# Refining a nanobody against a halobacterial UBC core domain-containing protein

The target is a UBC core domain-containing protein from Halobacteria.

Target sequence: MDEELSKTKMQKQVGDLESSPLPNQYGWELEEDGLNLFVTLPCPKDGTAYELKVNFDNFPQQAPSYQFTEKWPNCPNINEDKGICIDGTRECYTAFNHDERREDWDPDRFNLTTTLQKIYHLMRK

Starting nanobody, numbered sequentially along the chain: EVQLQASGGGLVQAGGSLRLSCAASRSDFSMYVSGWYRQAPGKQRELVASITDEGSTKYPDSVKGRFAISRDNAENTVYLQMNSLKPEDTAVYYCNTIDYDYRLFWGQGTQVTVSS

Co-folded model of the target and the binder:
């Protein structure tokens, strides 16, 4: 995958997220560095800040990788040893490779906005 | 399929009020988080209000205390009450919403013009 194409597609994803009401409503802060997006997420329960790194290598051919950079929240499907395995994360498709992979990764359905909100929802527990 | 219909714009004198409405075209549609935005000619679009399905609201300082966002879940409609309007509020106003599948939908703009 052309790195420049991945960067262009990443920028579209970030722009769509910034156009949505979610970052302003929930206090998410975004910072781009190359093919990485760093998202500061205030924990919905207590306000503790967590930094999430989203990596767009070979996007959209592969899903982005989602990993917390330092501390990890204690919540379902979020595990430092195994990563964040939900629809739209690279970790889900590499760990659960099945015969029907087209159903697993769909860049038209699963995107930065949907995946990030799903992660944030898990943090509310 | 789902379309958001923004309405309620018009011409109003400074100090006046307007109420904007943003309604979904289908009754089986559910709004998760919605926002109102405005864009004046030559300027970037800016968020002026947002609201969650639980009723939590946010406003930038430029409109806080003058604008109020609300929602009617039974009518799948989000409202923006604009009070104490100023000529600087003149813009095209847009609504958007994210549903529970996190798909983003935009309404068409409605013009608000505030005269001196």
């Amino acid at each position: 995958m052309d790195e420049e194409l991945s960067k262009t597609k990443m920028q579209k994803q970030v722009g769509d997220l910034e156009s949505s009401p979610l970052p302003n409503q929930y206090g998410w802060e975004l910072e781009e560095d190359g093919l990485n997006l760093f998202v500061t997420l205030p924990c919905p329960k207590d306000g503790t800040a967590y930094e999430l790194k989203v990596n767009f290598d070979n996007f959209p051919q592969q899903a982005p990788s989602y990993q917390f950079t330092e501390k990890w929240p204690n919540c379902p499907n979020i595990n430092e040893d195994k990563g964040i395995c939900i629809d739209g994360t690279r970790e889900c498709y590499t760990a659960f490779n099945h015969d029907e992979r087209r159903e697993d990764w769909d860049p038209d359905r699963f995107n930065l906005t949907t995946t990030l909100q799903k992660i944030y929802h898990l943090m509310r527990k | 399929e789902v379309q958001l219909q923004a309405s309620g714009g018009g011409l109003v004198q400074a100090g006046g009020s307007l109420r904007l409405s943003c309604a979904a075209s289908r009754s089986d549609f559910s709004m998760y988080v919605s926002g109102w935005y405005r864009q004046a000619p030559g300027k970037q679009r800016e968020l002026v209000a947002s609201i969650t399905d639980e009723g939590s609201t946010k406003y930038p300082d430029s409109v806080k205390g003058r604008f109020a966002i609300s929602r009617d879940n039974a009518e799948n409609t989000v409202y923006l009450q604009m009070n104490s309007l100023k000529p600087e509020d003149t813009a095209v106003y847009y609504c958007n919403t994210i549903d529970y599948d996190y798909r983003l939908f935009w309404g068409q703009g409605t013009q608000v013009t505030v005269s001196s």

All structures and binding outcomes here are computational predictions, and none comes from an experiment.

## 1. S50A/K58F

The first candidate changes two CDR2 residues of the starting nanobody, its parent. Ser50 hydrogen-bonds to target Gln25, and Lys58 rests against the same glutamine.

Computed against the parent, S50A/K58F is strongly negative for binding. The model cannot place the candidate reliably, so its contacts are unknown. Losing the serine hydroxyl may matter, but so may adding the aromatic ring.

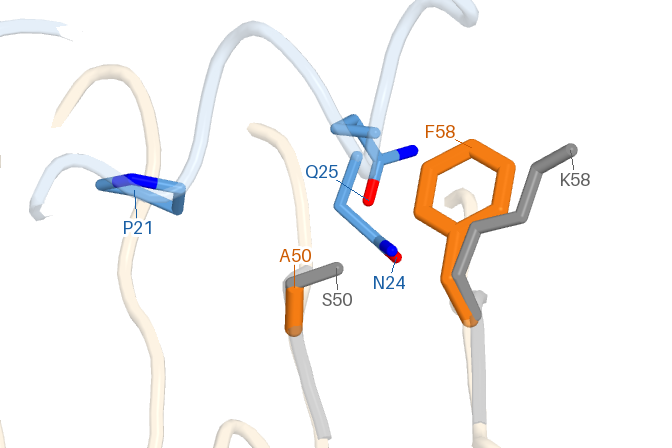
S50A/K58F laid onto the parent's pose, with old side chains gray, new ones orange, and target Pro21, Asn24 and Gln25 blue. Each close-up shows one of several predicted models, with close polar atoms joined by dashes; the text goes by what most predictions agree on, which may be fewer bonds.

## 2. T52D/R103N

Thr52 in CDR2 lies against target Gln25 and Tyr26, while Arg103 in CDR3 has no consistent target contact.

Computationally, the binder carrying T52D/R103N binds more favorably than the parent and takes its place. Asp52 still touches target Gln25 and now hydrogen-bonds to target Tyr26, a plausible source of the gain because carboxylates are good acceptors. Asn103 finds no steady partner. Elsewhere, the backbone of binder Ile51 bonds to target Gln25, and binder Leu104 reaches target Ser19.

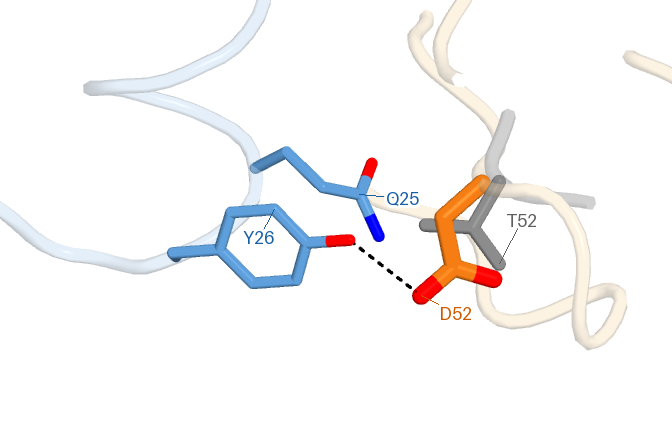
T52D beside target Gln25 and Tyr26.

## 3. L104V

This mutation shortens Leu104, a CDR3 residue that covers target Ser19 and Ser20.

With L104V, predicted binding comes out much weaker than for the parent. No dependable pose emerges. Valine is also hydrophobic, but it branches closer to the backbone and may lack the reach this site needs.

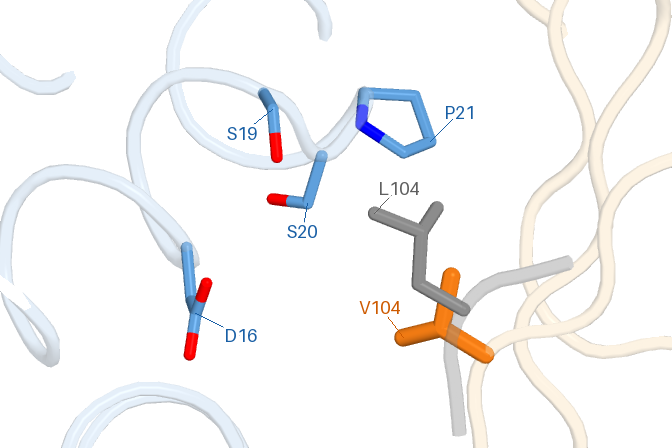
L104V near target Asp16, Ser19, Ser20 and Pro21.

## 4. D52T

This candidate returns CDR2 position 52 to threonine while keeping binder Asn103. The outgoing aspartate touches target Gln25 and bonds to target Tyr26.

The D52T variant is predicted to be a weaker binder than the parent. Thr52 still meets target Gln25, but the bond to target Tyr26 disappears. Binder Val33 also loses touch with that tyrosine, and binder Ile51 loses its backbone bond. This single reversal supports Asp52 as the useful half of the earlier pair, and it stays.

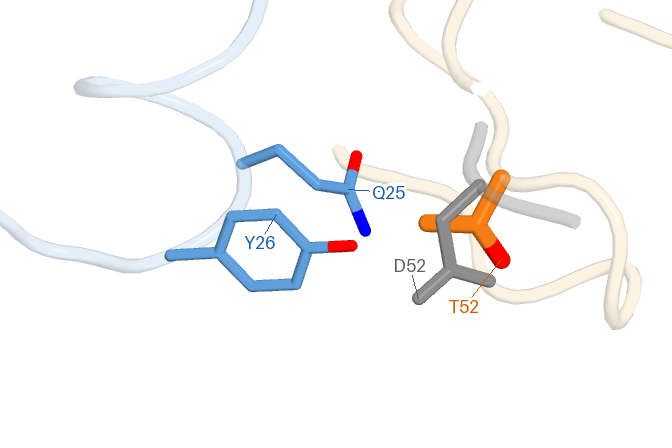
D52T beside target Gln25 and Tyr26.

## 5. S56N/Y102R

Ser56 in CDR2 bonds through its backbone to target Gln25. Tyr102 in CDR3 leans on target Thr114 and Gln117.

Set against the parent, the computed effect of S56N/Y102R on binding is negative. Asn56 preserves the backbone bond, but Arg102 only grazes target Thr114, and binder Tyr32 loses a hydrogen bond to target Gln117. New contacts, including a salt bridge from binder Asp53 to target Arg124, apparently do not compensate. A long, charged side chain may suit position 102 poorly, though either mutation could be responsible.

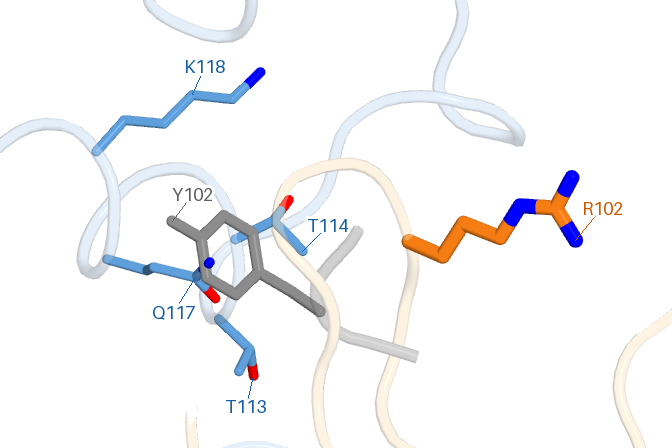
Y102R near target Thr113, Thr114, Gln117 and Lys118.

## 6. K58N/Y102Q

Amide side chains replace CDR2 Lys58, which touches target Gln25, and CDR3 Tyr102, which touches target Thr114 and Gln117.

Computationally, the binder carrying K58N/Y102Q binds less favorably than the parent. Asn58 bonds to the backbone of target Asn24, while Gln102 contacts target Thr113 and Thr114 and bonds to target Gln117. Polar groups must shed water to form such bonds, so these may not repay the loss of the original packing.

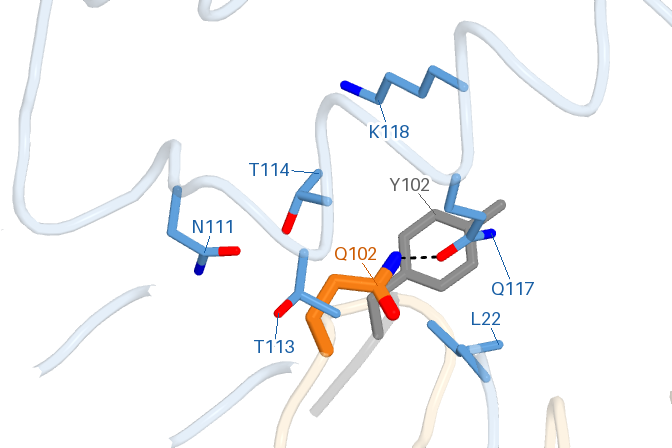
Y102Q with target Thr113, Thr114, Gln117 and their neighbors.

## 7. Y102A

Here CDR3 Tyr102 alone changes, giving up the ring that lies against target Thr114 and Gln117.

With Y102A, predicted binding comes out stronger, and this candidate becomes the parent. Ala102 fits against target Thr113 and Thr114. Binder Tyr32 loses its bond to target Gln117, but the backbone of binder Asp99 gains one. Binder Asp52 now packs against target Tyr26, and binder Asp53 forms a salt bridge with target Arg124. The small methyl group probably lets CDR3 settle more comfortably on the target.

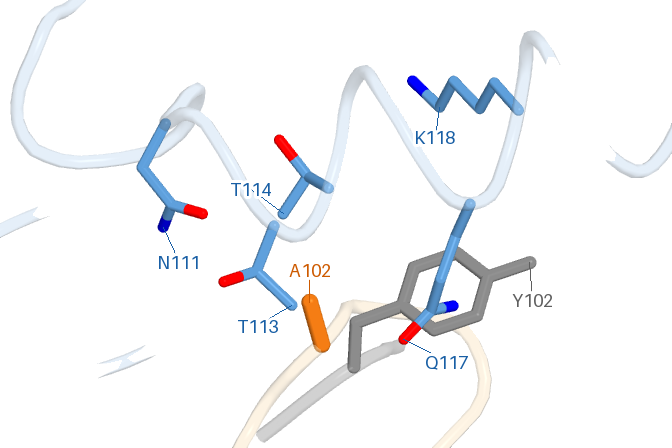
Y102A near target Asn111, Thr113, Thr114, Gln117 and Lys118.

## 8. K58Q/A102S

Lys58 in CDR2 rests on target Gln25, and Ala102 in CDR3 on target Thr113 and Thr114.

The K58Q/A102S variant is predicted to be a far weaker binder than the parent. Both new residues keep those contacts, and Ser102 adds a hydrogen bond to target Gln117. Binder Tyr32 gains a bond to target Arg124, while the backbone of binder Tyr100 loses one to target Gln117. These exchanges do not readily explain so large a drop.

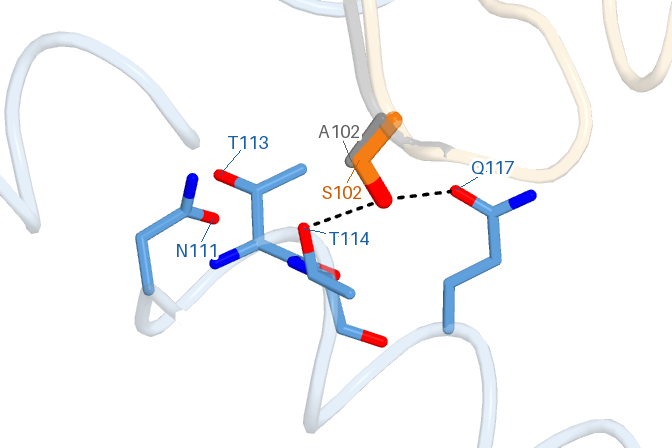
A102S near target Asn111, Thr113, Thr114 and Gln117.

## 9. V33I/Y100K

Val33 in CDR1 nestles among target Pro21, Leu22, Gln25 and Tyr26. Tyr100 in CDR3 bonds through its backbone to target Gln117.

Computed against the parent, V33I/Y100K is strongly negative for binding. Ile33 no longer touches target Gln25, and Lys100 has no lasting contact. Binder Ile51 and Asp99 lose their backbone bonds, although binder Ile98 and Asp101 gain contacts. Extra bulk at position 33, a rearranged CDR3, or both may disturb the fit.

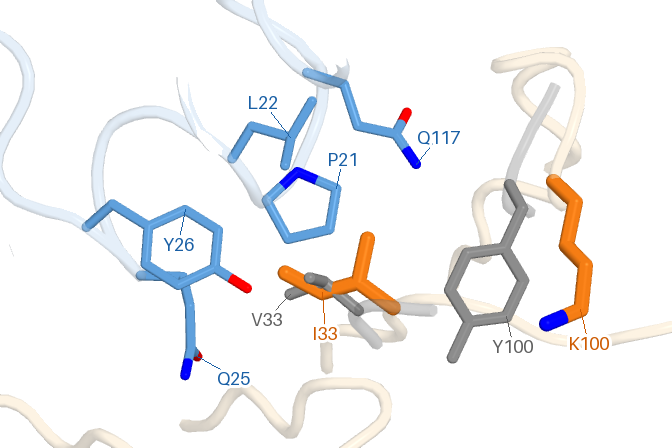
V33I/Y100K with target Pro21, Leu22, Gln25, Tyr26 and Gln117.

## 10. S50M/K58S

Both of these CDR2 residues touch target Gln25, and Ser50 also hydrogen-bonds to it.

Computationally, the binder carrying S50M/K58S binds far less favorably than the parent. Its placement is too uncertain to assign contacts. Methionine lacks the hydroxyl and may crowd the site, while serine at position 58 may be too short to replace the lysine's packing.

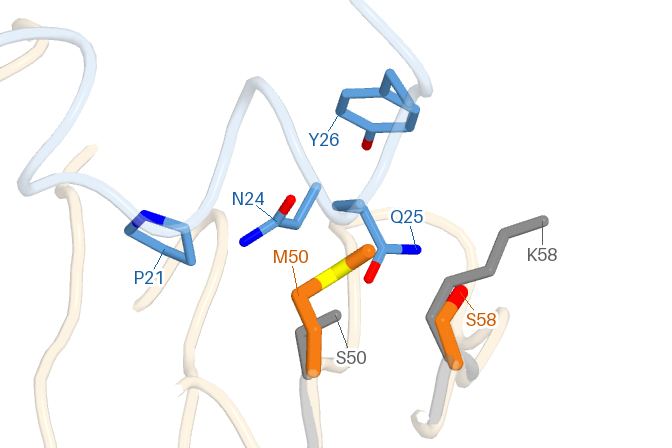
S50M/K58S laid onto the parent's pose, near target Pro21, Asn24, Gln25 and Tyr26.

## 11. I51H/A102H

Histidines replace CDR2 Ile51, whose backbone bonds to target Gln25, and CDR3 Ala102, which sits against target Thr113 and Thr114.

With I51H/A102H, predicted binding comes out much weaker than for the parent. His51 keeps the backbone bond. His102 touches target Thr114, Gln117 and Lys118 and bonds to the glutamine. Among other shifts, binder Tyr100 loses its backbone bond, and binder Asp52 loses a salt bridge to target Arg124. A ring at position 102 may undo the fit that alanine allows, though His51 could contribute too.

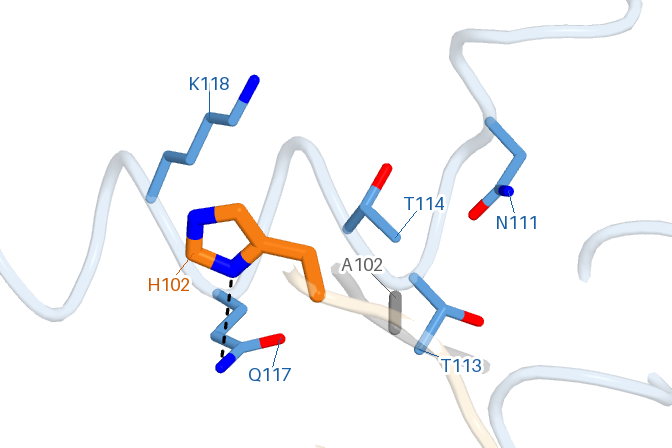
A102H near target Thr113, Thr114, Gln117 and Lys118.

## 12. S50R/D99S

Ser50 in CDR2 touches and hydrogen-bonds to target Gln25, and the backbone of Asp99 in CDR3 bonds to target Gln117.

The S50R/D99S variant is predicted to be a far weaker binder than the parent. The model finds no convincing arrangement for the complex. Arginine may be too large for the serine's space, but its effect cannot be separated from that of D99S.

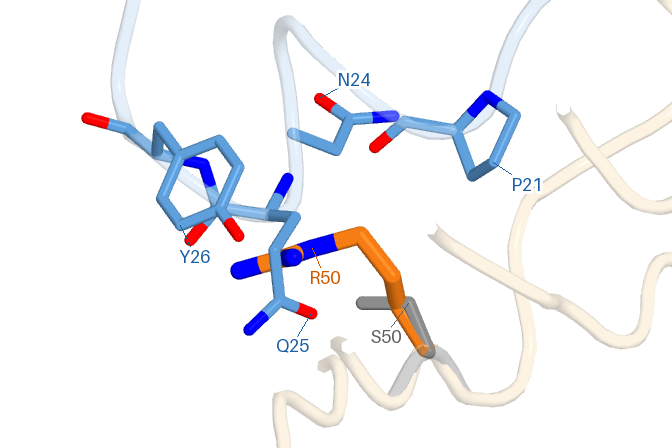
S50R laid onto the parent's pose, near target Pro21, Asn24, Gln25 and Tyr26.

## 13. N96L

Asn96 in CDR3 hydrogen-bonds to the backbone of target Ser19. Leucine is similar in shape but nonpolar.

Relative to the parent, the computed effect of N96L on binding is negative. Leu96 touches target Pro21 but cannot make the side-chain hydrogen bond. The target backbone probably needs a polar partner here more than it needs hydrophobic cover.

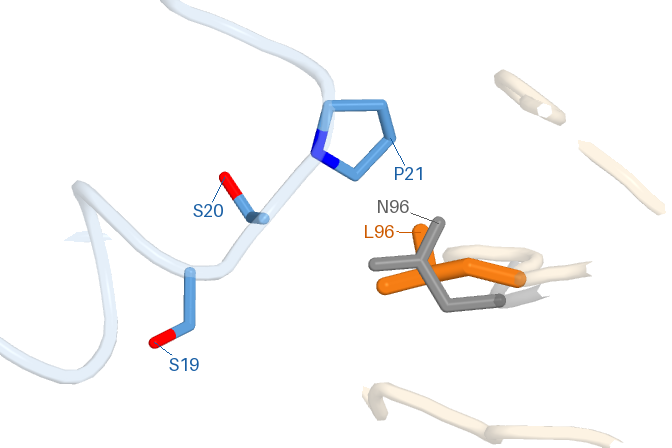
N96L beside target Ser19, Ser20 and Pro21.

## 14. D99L

Leucine now replaces Asp99 in CDR3, which engages target Gln117 through its backbone alone.

Computationally, the binder carrying D99L binds less favorably than the parent. Leu99 retains the backbone bond, but the salt bridge between binder Asp52 and target Arg124 is lost. The effect seems indirect, perhaps because the aspartate at position 99 helps shape the loop.

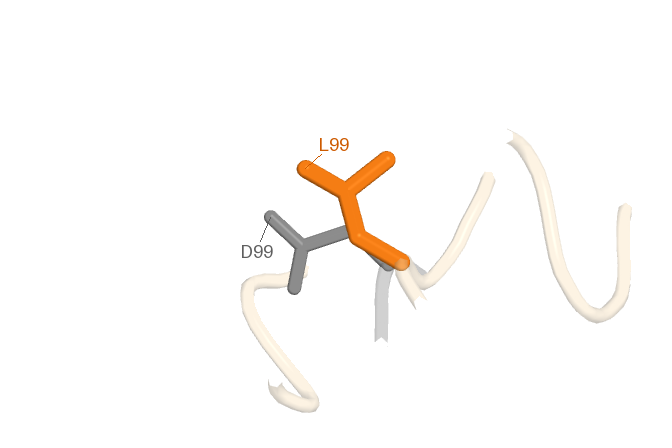
D99L, with no target residue close enough to be drawn.

## 15. Y32Q/S50T

Tyr32 in CDR1 lies against target Leu22 and Gln117. Ser50 in CDR2 touches and bonds to target Gln25.

With Y32Q/S50T, predicted binding comes out stronger, making this candidate the parent. Gln32 hydrogen-bonds to target Tyr26 and Gln117, while Thr50 keeps the serine's contacts and also reaches target Pro21. Binder Asp52 switches its hydrogen bond from target Tyr26 to target Gln25. The backbone of binder Ala102 gains a bond to target Gln117, as binder Ile51 and Tyr100 lose their backbone bonds.

An amide can link two polar partners, and threonine adds a methyl group without sacrificing the hydroxyl. Either or both could explain the gain.

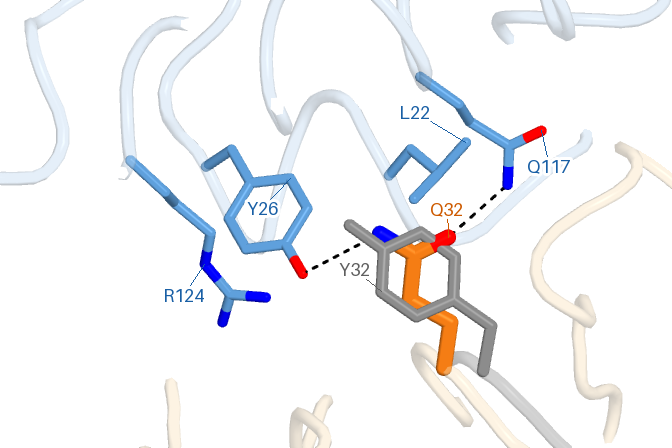
Y32Q among target Leu22, Tyr26, Gln117 and Arg124.

## 16. D53Q/K58H

In CDR2, Asp53 forms a salt bridge with target Arg124, and Lys58 lies along target Gln25.

The D53Q/K58H variant is predicted to be a far weaker binder than the parent. Gln53 has no stable partner, and His58 touches target Asn24 instead. Binder Gln32 loses its bond to target Tyr26, and binder Asn96 and Asp99 also lose contacts. Removing the charge pair plausibly hurts, although replacing the lysine may share the blame.

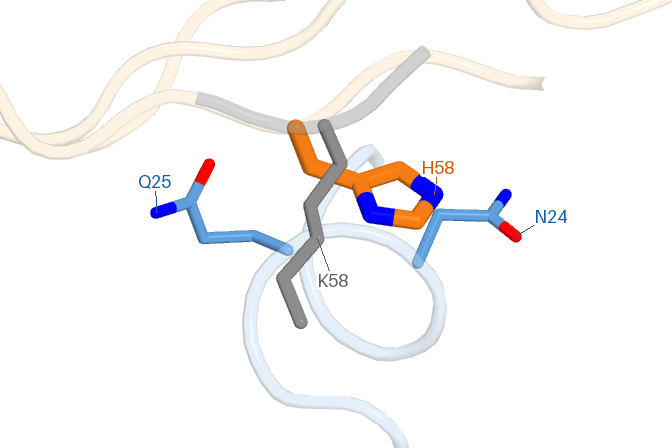
K58H beside target Asn24 and Gln25.

## 17. T50S/D52T

Two CDR2 positions return to their starting residues. Thr50 and Asp52 both touch and hydrogen-bond to target Gln25, and they contact target Pro21 and Tyr26, respectively.

Computed against the parent, T50S/D52T is strongly negative for binding. Ser50 keeps only the hydrogen bond, and Thr52 only the packing. Binder Leu47 parts from target Asn24, and binder Asn96 from target Pro21. The result agrees with the earlier D52T reversal but does not isolate the value of Thr50.

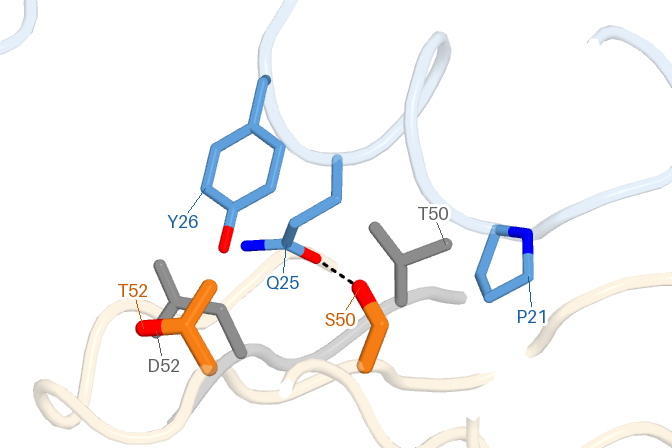
T50S/D52T near target Pro21, Gln25 and Tyr26.

## 18. T50I

Thr50 in CDR2 sits against target Pro21 and Gln25 and bonds to the latter. Isoleucine keeps its branching but has an ethyl group in place of the hydroxyl.

Computationally, the binder carrying T50I binds far less favorably than the parent. No trustworthy pose results. As a lone mutation, it suggests that position 50 needs a hydroxyl, a small size, or both.

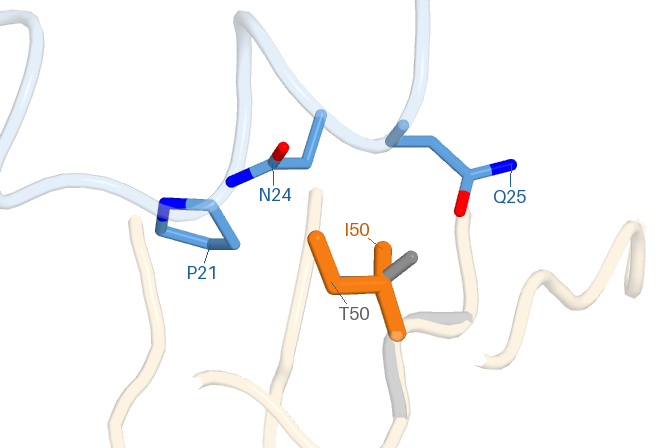
T50I laid onto the parent's pose, near target Pro21, Asn24 and Gln25.

## The resulting design

Candidate 15 is the best overall. It carries Y32Q/S50T/T52D/Y102A/R103N and is predicted to bind far better than the starting nanobody, with a confidently modelled interface.

Final sequence: EVQLQASGGGLVQAGGSLRLSCAASRSDFSMQVSGWYRQAPGKQRELVATIDDEGSTKYPDSVKGRFAISRDNAENTVYLQMNSLKPEDTAVYYCNTIDYDANLFWGQGTQVTVSS

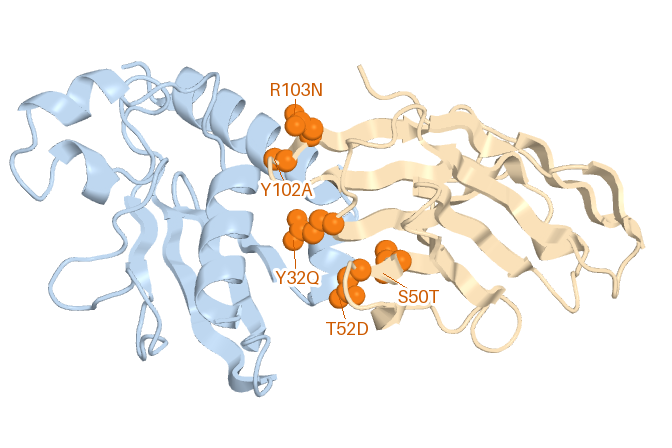
The final complex, with the target pale blue, the binder pale orange, and side chains that differ from the start shown as orange spheres.

## What this target wants from a binder

The predictions favor a close fit around target Gln25, built from a small hydroxyl-bearing residue at binder position 50, aspartate at 52 and a backbone bond from 56. Binder Lys58 also seems worth keeping: every candidate replacing it fares worse, though each carries a second mutation.

Along target Ser19 to Leu22, they favor hydrophobic packing from binder Val33, Ile98 and Leu104, with polar Asn96 bonding to the target backbone. Binder framework residue Leu47 covers target Asn24, and the binder's acidic Asp53 and Glu54 pair with target Arg124. Target Gln117 is met by binder Gln32 and the CDR3 backbone, with a small alanine at binder position 102 against target Thr113 and Thr114.

In the binder, the predictions argue against bulky or nonpolar residues at 50, large ones at 102, valine at 104 and leucine at 96 or 99. They also caution against judging a mutation by a new hydrogen bond alone, since several candidates gain one while their predicted binding falls.